# Mutations on a minibinder against lumazine synthase

Our target was 6,7-dimethyl-8-ribityllumazine synthase from Pseudomonadota, an enzyme of riboflavin biosynthesis; the chain shown may be one domain of it. The binder was an 88-residue minibinder made mostly of helices.

Target sequence: MNWKLSNIDRSSYRLRIICSLFNEKYTNRLLADSCSELKLYGIESPQVKITKVPGALEIPFVISRISVYENCDGILALGCILRGETYHFEIVANESARGIQEVSCNKNIPCINGILTVENETQAFERSVSKGRSFAKALIYMVDLSKSLEKERKE

Starting binder sequence: GVDFDKEKEYTKEELIAIGEEFLKDPENMDTDALLVVLAKLARLGVFSKESKSALVALMNAYLEGGTNVKFTKEQLAIAQAIIEEAKQ

The site to picture is a helical surface on the target. One stretch offers Lys25, Tyr26 and Arg29; another runs from Glu121 and Thr122 through Phe125, Glu126 and Arg127 to Val129, Ser130 and Lys131. It mixes an exposed aromatic ring with charges of both signs, so a binder there has to satisfy greasy and charged neighbors side by side.

Nothing here was measured: the structures were computed, and each change in binding reflects how a structure prediction model rated that variant's interface. The starting binder had no placement on the target that the model trusted. Each mutant was built on the incumbent, the best design so far, and replaced it only if predicted to do better.

## Leu35Asp

Leu35Asp on the target: a probable impairment, so the starting design remained the incumbent. Residue 35 sits in the binder's second helix, where the mutation swapped a greasy side chain for a negatively charged one. Neither version gave a trustworthy placement, so no contact could explain the drop. One possibility is that the charge was unwelcome where leucine had been buried or partly buried.

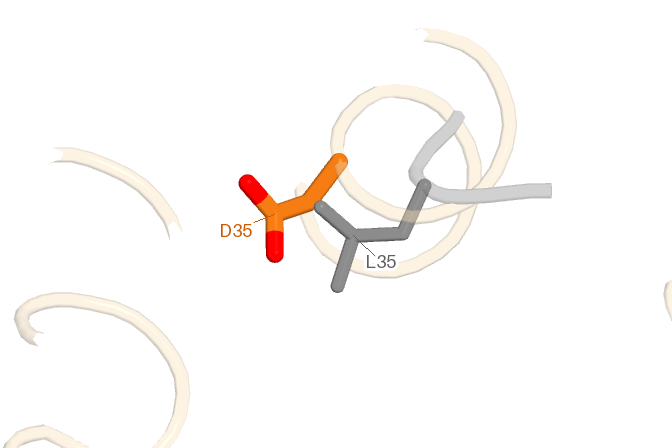
Close-up of Leu35Asp, with the old side chain in gray, the new one in orange and the old binder laid onto the new pose; no target residue is close enough to be drawn. These views use one predicted model apiece and draw its polar contacts as dashes; some don't hold up in repeat predictions, and the text doesn't count them.

## Glu85Lys

Per the model, Glu85Lys probably impaired recognition of the target, and it was dropped. Residue 85 lies near the end of the binder's fourth helix, and the mutation reversed its charge from negative to positive. Again there was no reliable placement before or after, so the contacts were silent on the cause.

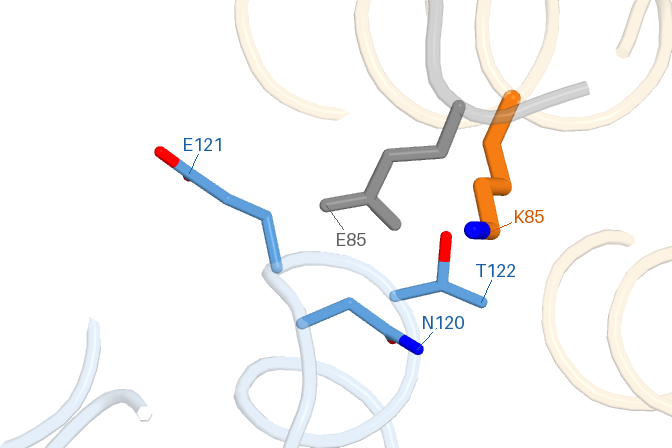
Close-up of Glu85Lys, with the target's Asn120, Glu121 and Thr122 drawn.

## Glu74Gln with Ile78Val

For the variant Glu74Gln with Ile78Val, the predicted affinity showed a loss, and neither mutation was kept. Both positions are in the fourth helix. The first mutation removed a negative charge while keeping the side chain's size; the second trimmed a carbon from a greasy side chain. With no dependable placement and two mutations made together, the loss could not be assigned to either.

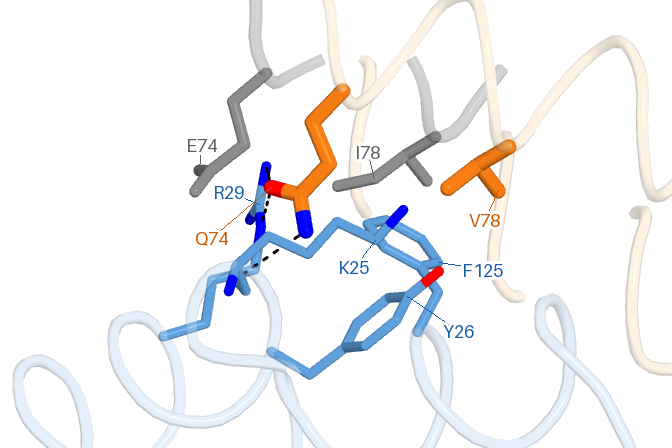
Close-up of Glu74Gln and Ile78Val, with the target's Lys25, Tyr26, Arg29 and Phe125 drawn.

## Lys6Tyr

It seemed that the Lys6Tyr mutant would bind the target more strongly than the incumbent, by the model's reckoning, and it became the new incumbent. Residue 6 is in the loop ahead of the first helix. As lysine it had no trusted contact; as tyrosine it lay against the target's Val129 and Ser130. A plausible reason is that a broad aromatic ring covered this small, mostly uncharged spot better than a flexible charged chain.

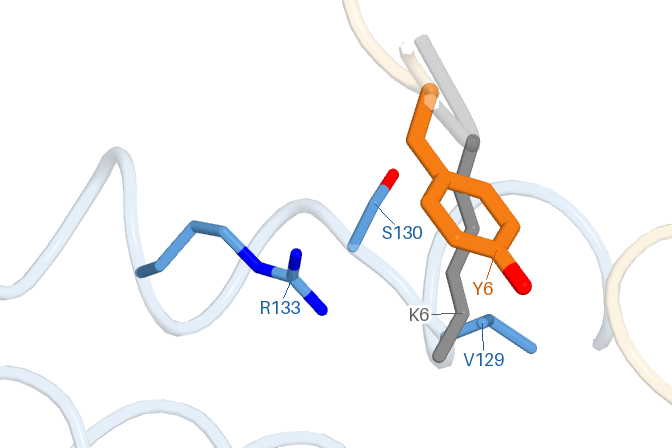
Close-up of Lys6Tyr, with the target's Val129, Ser130 and Arg133 drawn.

## Val56Ile with Ala81Lys

The change here was Val56Ile with Ala81Lys, and the verdict was stabilizing for binding, as predicted. Both mutations were carried forward. Residue 56, in the third helix, had no lasting contact with the target before or after gaining its extra carbon. Residue 81, in the fourth helix, changed more visibly: alanine had only grazed the target's Thr122, while lysine reached Glu121 and settled against it. Opposite charges make that a sensible pairing, but the two mutations arrived together, so the credit stayed shared.

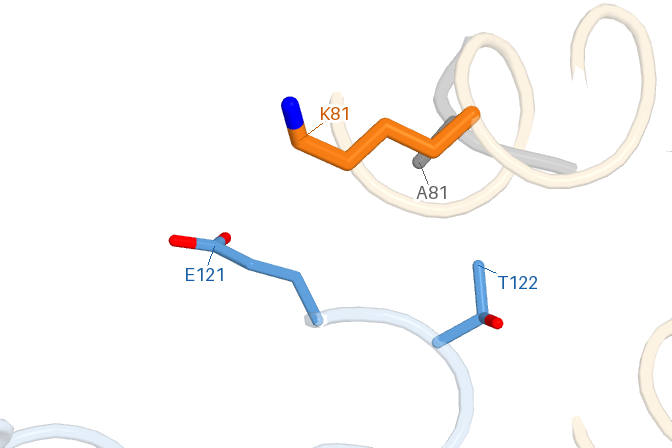
Close-up of Ala81Lys, with the target's Glu121 and Thr122 drawn.

## Tyr6Thr with Arg43Thr

Tyr6Thr with Arg43Thr on the target: a probable impairment, and the incumbent stood. At loop position 6, the smaller threonine kept contact with the target's Ser130 but lost Val129. At position 43, in the second helix, arginine had formed a salt bridge with the target's Glu126; threonine managed only a glancing touch on Thr122 and Gln123.

The binder also shifted. Val36, Ala39 and Met59 picked up contacts with Val129, Glu126 and Phe125 respectively, while the binder's Glu7, Asp32 and Ile78 lost theirs with Lys137, Phe125 and Phe125. Losing both an aromatic ring and a charge pair probably hurt, but this double mutant could not say which mattered more.

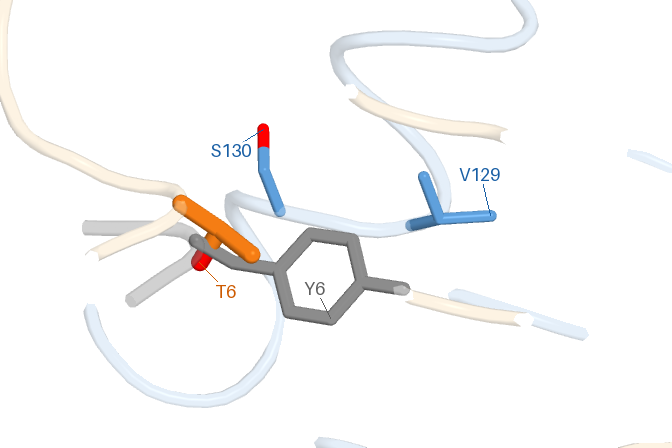
Close-up of Tyr6Thr, with the target's Val129 and Ser130 drawn.

## Leu63Phe

Per the model, Leu63Phe probably impaired recognition of the target, and by a large margin; it was set aside. Residue 63 is in the third helix and, as leucine, had no lasting target contact. Phenylalanine touched a great deal: Lys25, Tyr26, Arg29 and Phe125.

Yet the binder moved to make room. Met59, Asn60 and Thr67 gained contacts, while Tyr6 let go of Val129, Glu7 lost its salt bridge with Lys137, and Asp32 came away from Phe125. The likeliest reading is that the larger ring forced a less favorable overall fit. New contacts at the mutated residue did not guarantee a better interface.

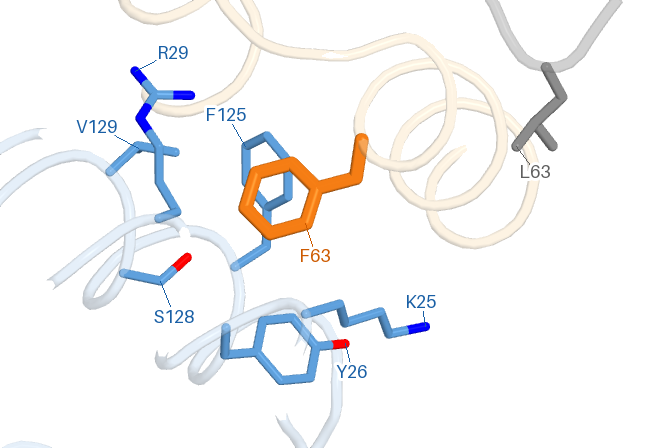
Close-up of Leu63Phe, with the old binder laid onto the new pose and the target's Lys25, Tyr26, Arg29, Phe125, Ser128 and Val129 drawn.

## Lys81Arg

For the variant Lys81Arg, the predicted affinity showed a loss, so lysine stayed. This was a conservative swap in the fourth helix: the positive charge was preserved, and both side chains rested against the target's Glu121. The listed contacts therefore did not explain the result. Matching charge was evidently not the whole story at this position.

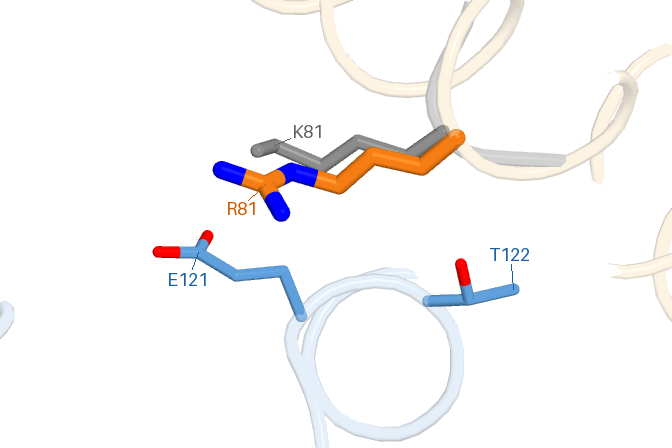
Close-up of Lys81Arg, with the target's Glu121 and Thr122 drawn.

## Asp32Glu with Ile78Phe

It seemed that the mutant with Asp32Glu and Ile78Phe would bind the target far less strongly than the incumbent, as modelled, and the pair was rejected. In the incumbent, Asp32 of the second helix formed a salt bridge with the target's Arg29 and also lay against Phe125. Ile78 of the fourth helix touched that same Phe125. In the double mutant the model no longer trusted any placement, so both sets of contacts disappeared. One mutation lengthened an acid and the other introduced a bulky ring; the pair alone could not tell us which was at fault.

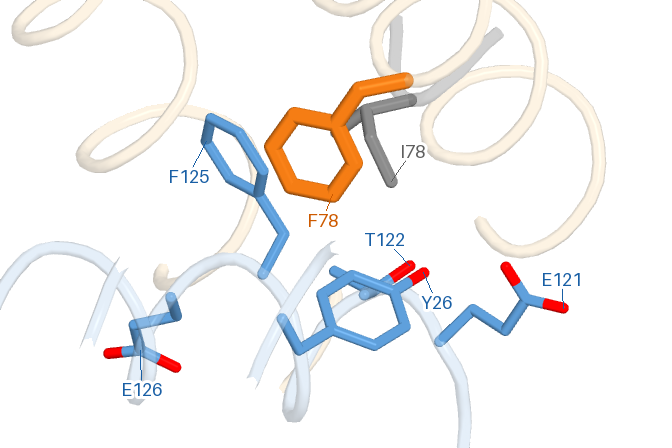
Close-up of Ile78Phe, with the target's Tyr26, Glu121, Thr122, Phe125 and Glu126 drawn.

## Glu7Met

The change was Glu7Met, and the verdict was destabilizing for binding, again a prediction. It was not kept. Glu7, in the loop beside Tyr6, had formed a salt bridge with the target's Lys137. Methionine still rested against Lys137 and added Arg133, but it carried no charge. Next to two positively charged residues, giving up the negative partner probably cost more than the extra contact returned.

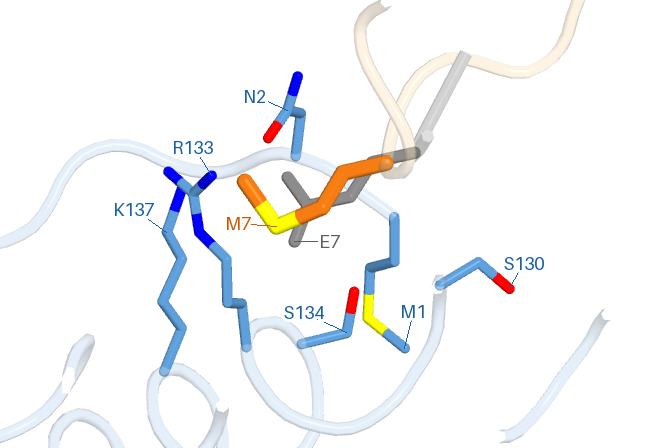
Close-up of Glu7Met, with the target's Met1, Asn2, Ser130, Arg133, Ser134 and Lys137 drawn.

## Ile78Leu

Ile78Leu on the target: a probable impairment, and a large one, so isoleucine stayed. Isoleucine and leucine have the same number of atoms and are equally greasy; they differ in where the chain branches. Even so, the contact with the target's Phe125 went, along with any trusted placement. The inference is that this spot was sensitive to side-chain shape as well as greasiness.

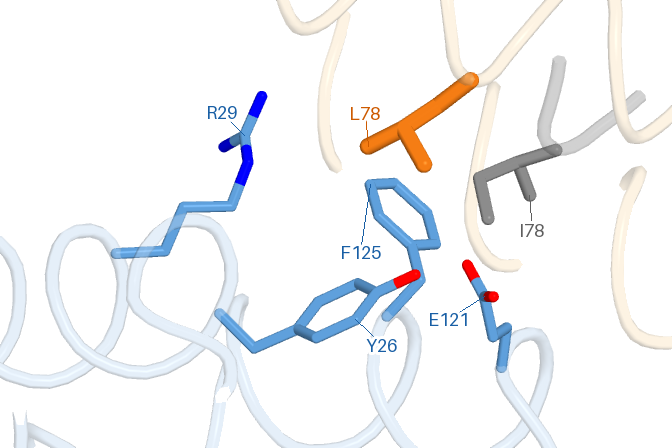
Close-up of Ile78Leu, with the target's Tyr26, Arg29, Glu121 and Phe125 drawn.

## Leu35Val

Per the model, Leu35Val probably impaired recognition of the target, again heavily, and the incumbent held. By now Leu35 had a visible role, lying against the target's Phe125 from the second helix. Valine kept that contact but is shorter, so it probably filled the space less well. Elsewhere, Glu7 lost its salt bridge with Lys137 and Glu85 its hydrogen bond to Thr122.

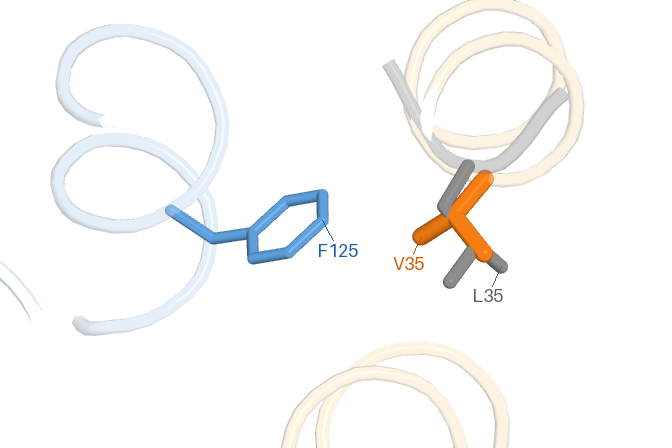
Close-up of Leu35Val, with the target's Phe125 drawn.

## Glu7Tyr with Leu35Pro

For the variant Glu7Tyr with Leu35Pro, the predicted affinity showed a large loss, and both mutations were discarded. No reliable placement survived, so Glu7's salt bridge with Lys137 and Leu35's contact with Phe125 were both gone. Proline fits poorly within a helix, which makes it a natural suspect, but the pairing left the contribution of each mutation unresolved.

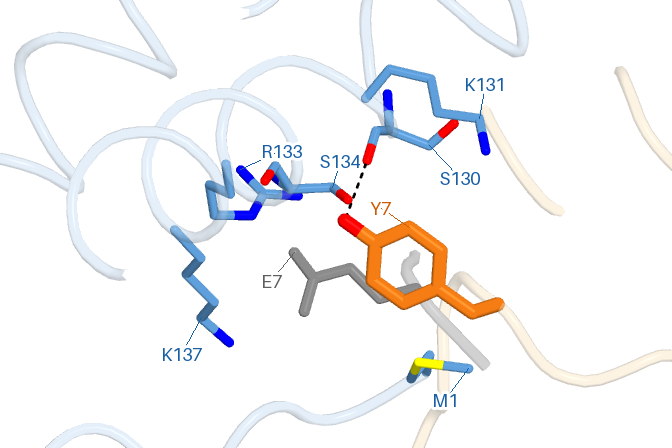
Close-up of Glu7Tyr, with the target's Met1, Ser130, Lys131, Arg133, Ser134 and Lys137 drawn.

## Tyr6Glu

It seemed that the Tyr6Glu mutant would bind the target far less strongly than the incumbent, according to the model, and tyrosine was retained. This mutation tested position 6 by itself. Glutamate replaced the aromatic ring with a charged chain, and the contacts with the target's Val129 and Ser130 vanished along with the trusted placement. The ring was probably doing work here that a charged side chain could not.

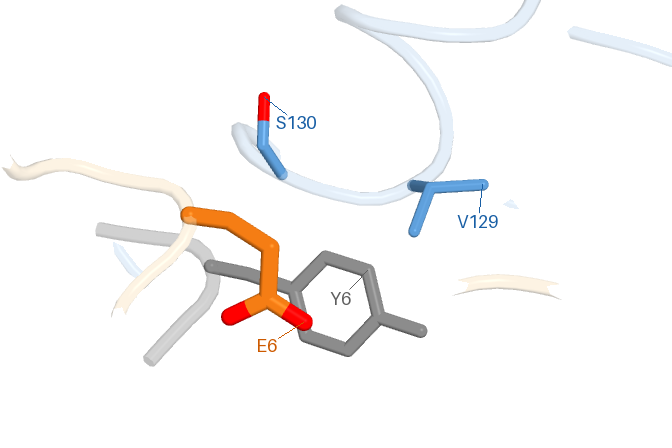
Close-up of Tyr6Glu, with the target's Val129 and Ser130 drawn.

## Glu7Arg with Glu85Gln

The change was Glu7Arg with Glu85Gln, and the predicted verdict was destabilizing for binding. Neither was adopted. Arginine at position 7 found a new salt bridge with the target's Glu37, but it also put a positive charge close to the target's Lys137, where glutamate had been an attractive partner. Glutamine at position 85 kept the hydrogen bond to Thr122. Repulsion near Lys137 may have contributed, though the two mutations were not separated.

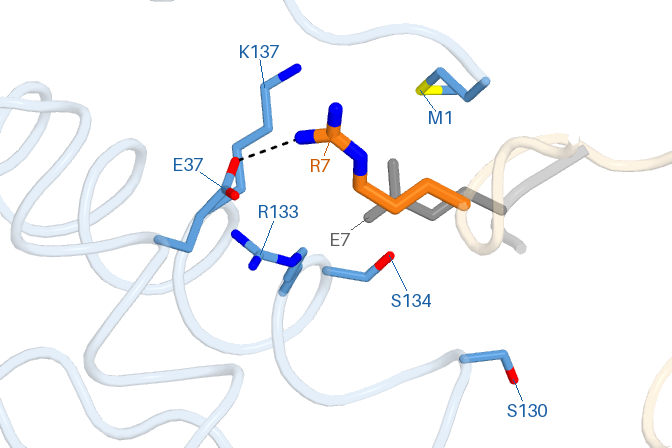
Close-up of Glu7Arg, with the target's Met1, Glu37, Ser130, Arg133, Ser134 and Lys137 drawn.

## Lys40Val

Lys40Val on the target: a probable impairment, large in size, so lysine stayed. Lys40, in the second helix, had both lain against the target's Glu126 and formed a salt bridge with it. Valine kept the touch but could not supply the charge, which probably explains much of the loss.

The binder shifted too. Met59 and Tyr62 gained Phe125, and Asn60 gained a hydrogen bond to Lys25, while Tyr6, Glu7 and Asp32 lost contacts with Val129, Lys137 and Phe125.

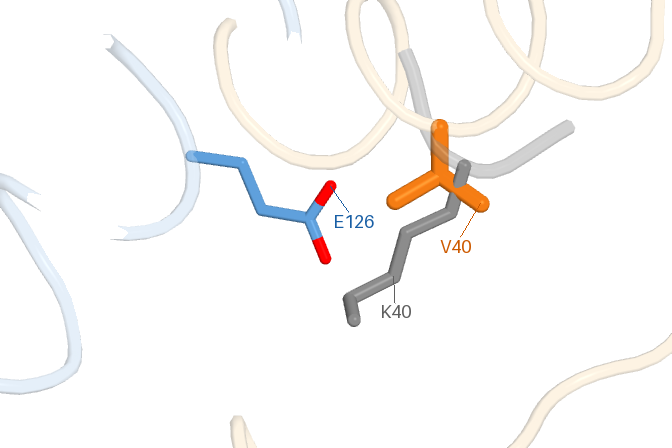
Close-up of Lys40Val, with the target's Glu126 drawn.

## Asp32Glu

Per the model, Asp32Glu probably enhanced recognition of the target, and by a large margin; it became the new incumbent. Glutamate has the same charge as aspartate and is one carbon longer. It kept the salt bridge with the target's Arg29 but now lay against Val129 rather than Phe125.

The binder resettled, and Ala39, Ala42 and Leu55 all came to rest against Thr122. In exchange, Tyr6 lost Val129, Glu7 lost its salt bridge with Lys137, and Val36 lost Glu126. The extra reach probably let the charge pair coexist with a closer fit of the helices. The result also cast light on the earlier double mutant: since Asp32Glu was favorable alone in the same background, Ile78Phe was the likely source of that failure.

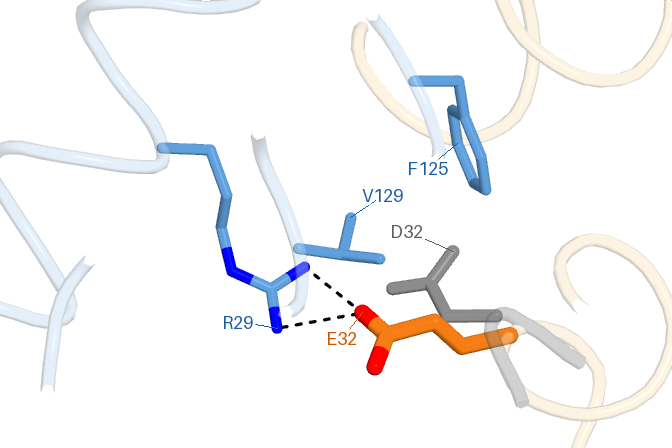
Close-up of Asp32Glu, with the target's Arg29, Phe125 and Val129 drawn.

## The final design

The last incumbent was the best design overall, predicted to be far better than the start. It carried Lys6Tyr, Asp32Glu, Val56Ile and Ala81Lys, and the model was confident in its interface.

Final binder sequence: GVDFDYEKEYTKEELIAIGEEFLKDPENMDTEALLVVLAKLARLGVFSKESKSALIALMNAYLEGGTNVKFTKEQLAIAQKIIEEAKQ

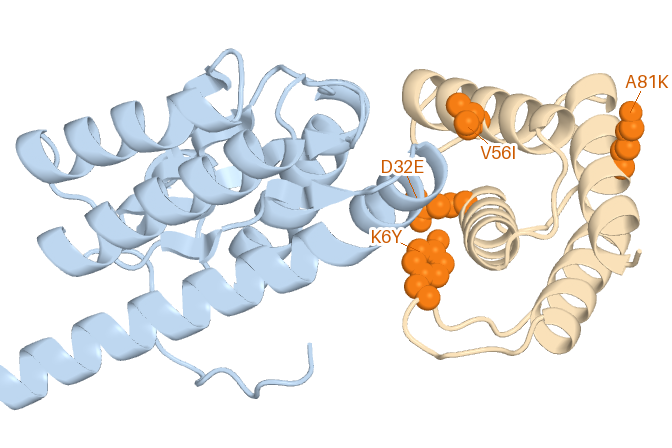
The whole final complex, with the target in pale blue, the binder in pale orange and the side chains that differ from the start shown as orange spheres.

## What this target wants from a binder

The predictions favored a second helix that combined charge with grease. Glu32 paired with the target's Arg29, while Lys40 and Arg43 paired with Glu126. Losing the charge at 40 was costly; the evidence at 43 came only from a double mutant. Between them, Leu35 covered Phe125, and aspartate, valine and, in a pair, proline all fared worse there. Small Ala39 and Ala42 sat close against Thr122.

The third helix supplied the rest of the greasy surface: Leu55 and Ile56 near Thr122 and Glu121, Met59 and Tyr62 around Phe125, and Leu63 against Lys25, Tyr26 and Phe125. Asn60 added a hydrogen bond to Lys25. Phenylalanine at 63 was predicted to be too much.

In the loop, position 6 favored tyrosine, which still touched Ser130 at the end. Position 7 favored glutamate over every replacement tried, although its salt bridge with Lys137 was absent from the final interface, so that contact was not essential. In the fourth helix, isoleucine at 78 and lysine at 81 were the safer choices, even though neither touched the target in the final model's listed contacts.

The predictions advise against placing positive charge near Lys137, removing the partners of Arg29 and Glu126, or forcing bulk into greasy positions that already fit. They also suggest judging the whole pose: several mutants gained contacts and still ranked lower, while the largest gain came with a few contacts lost.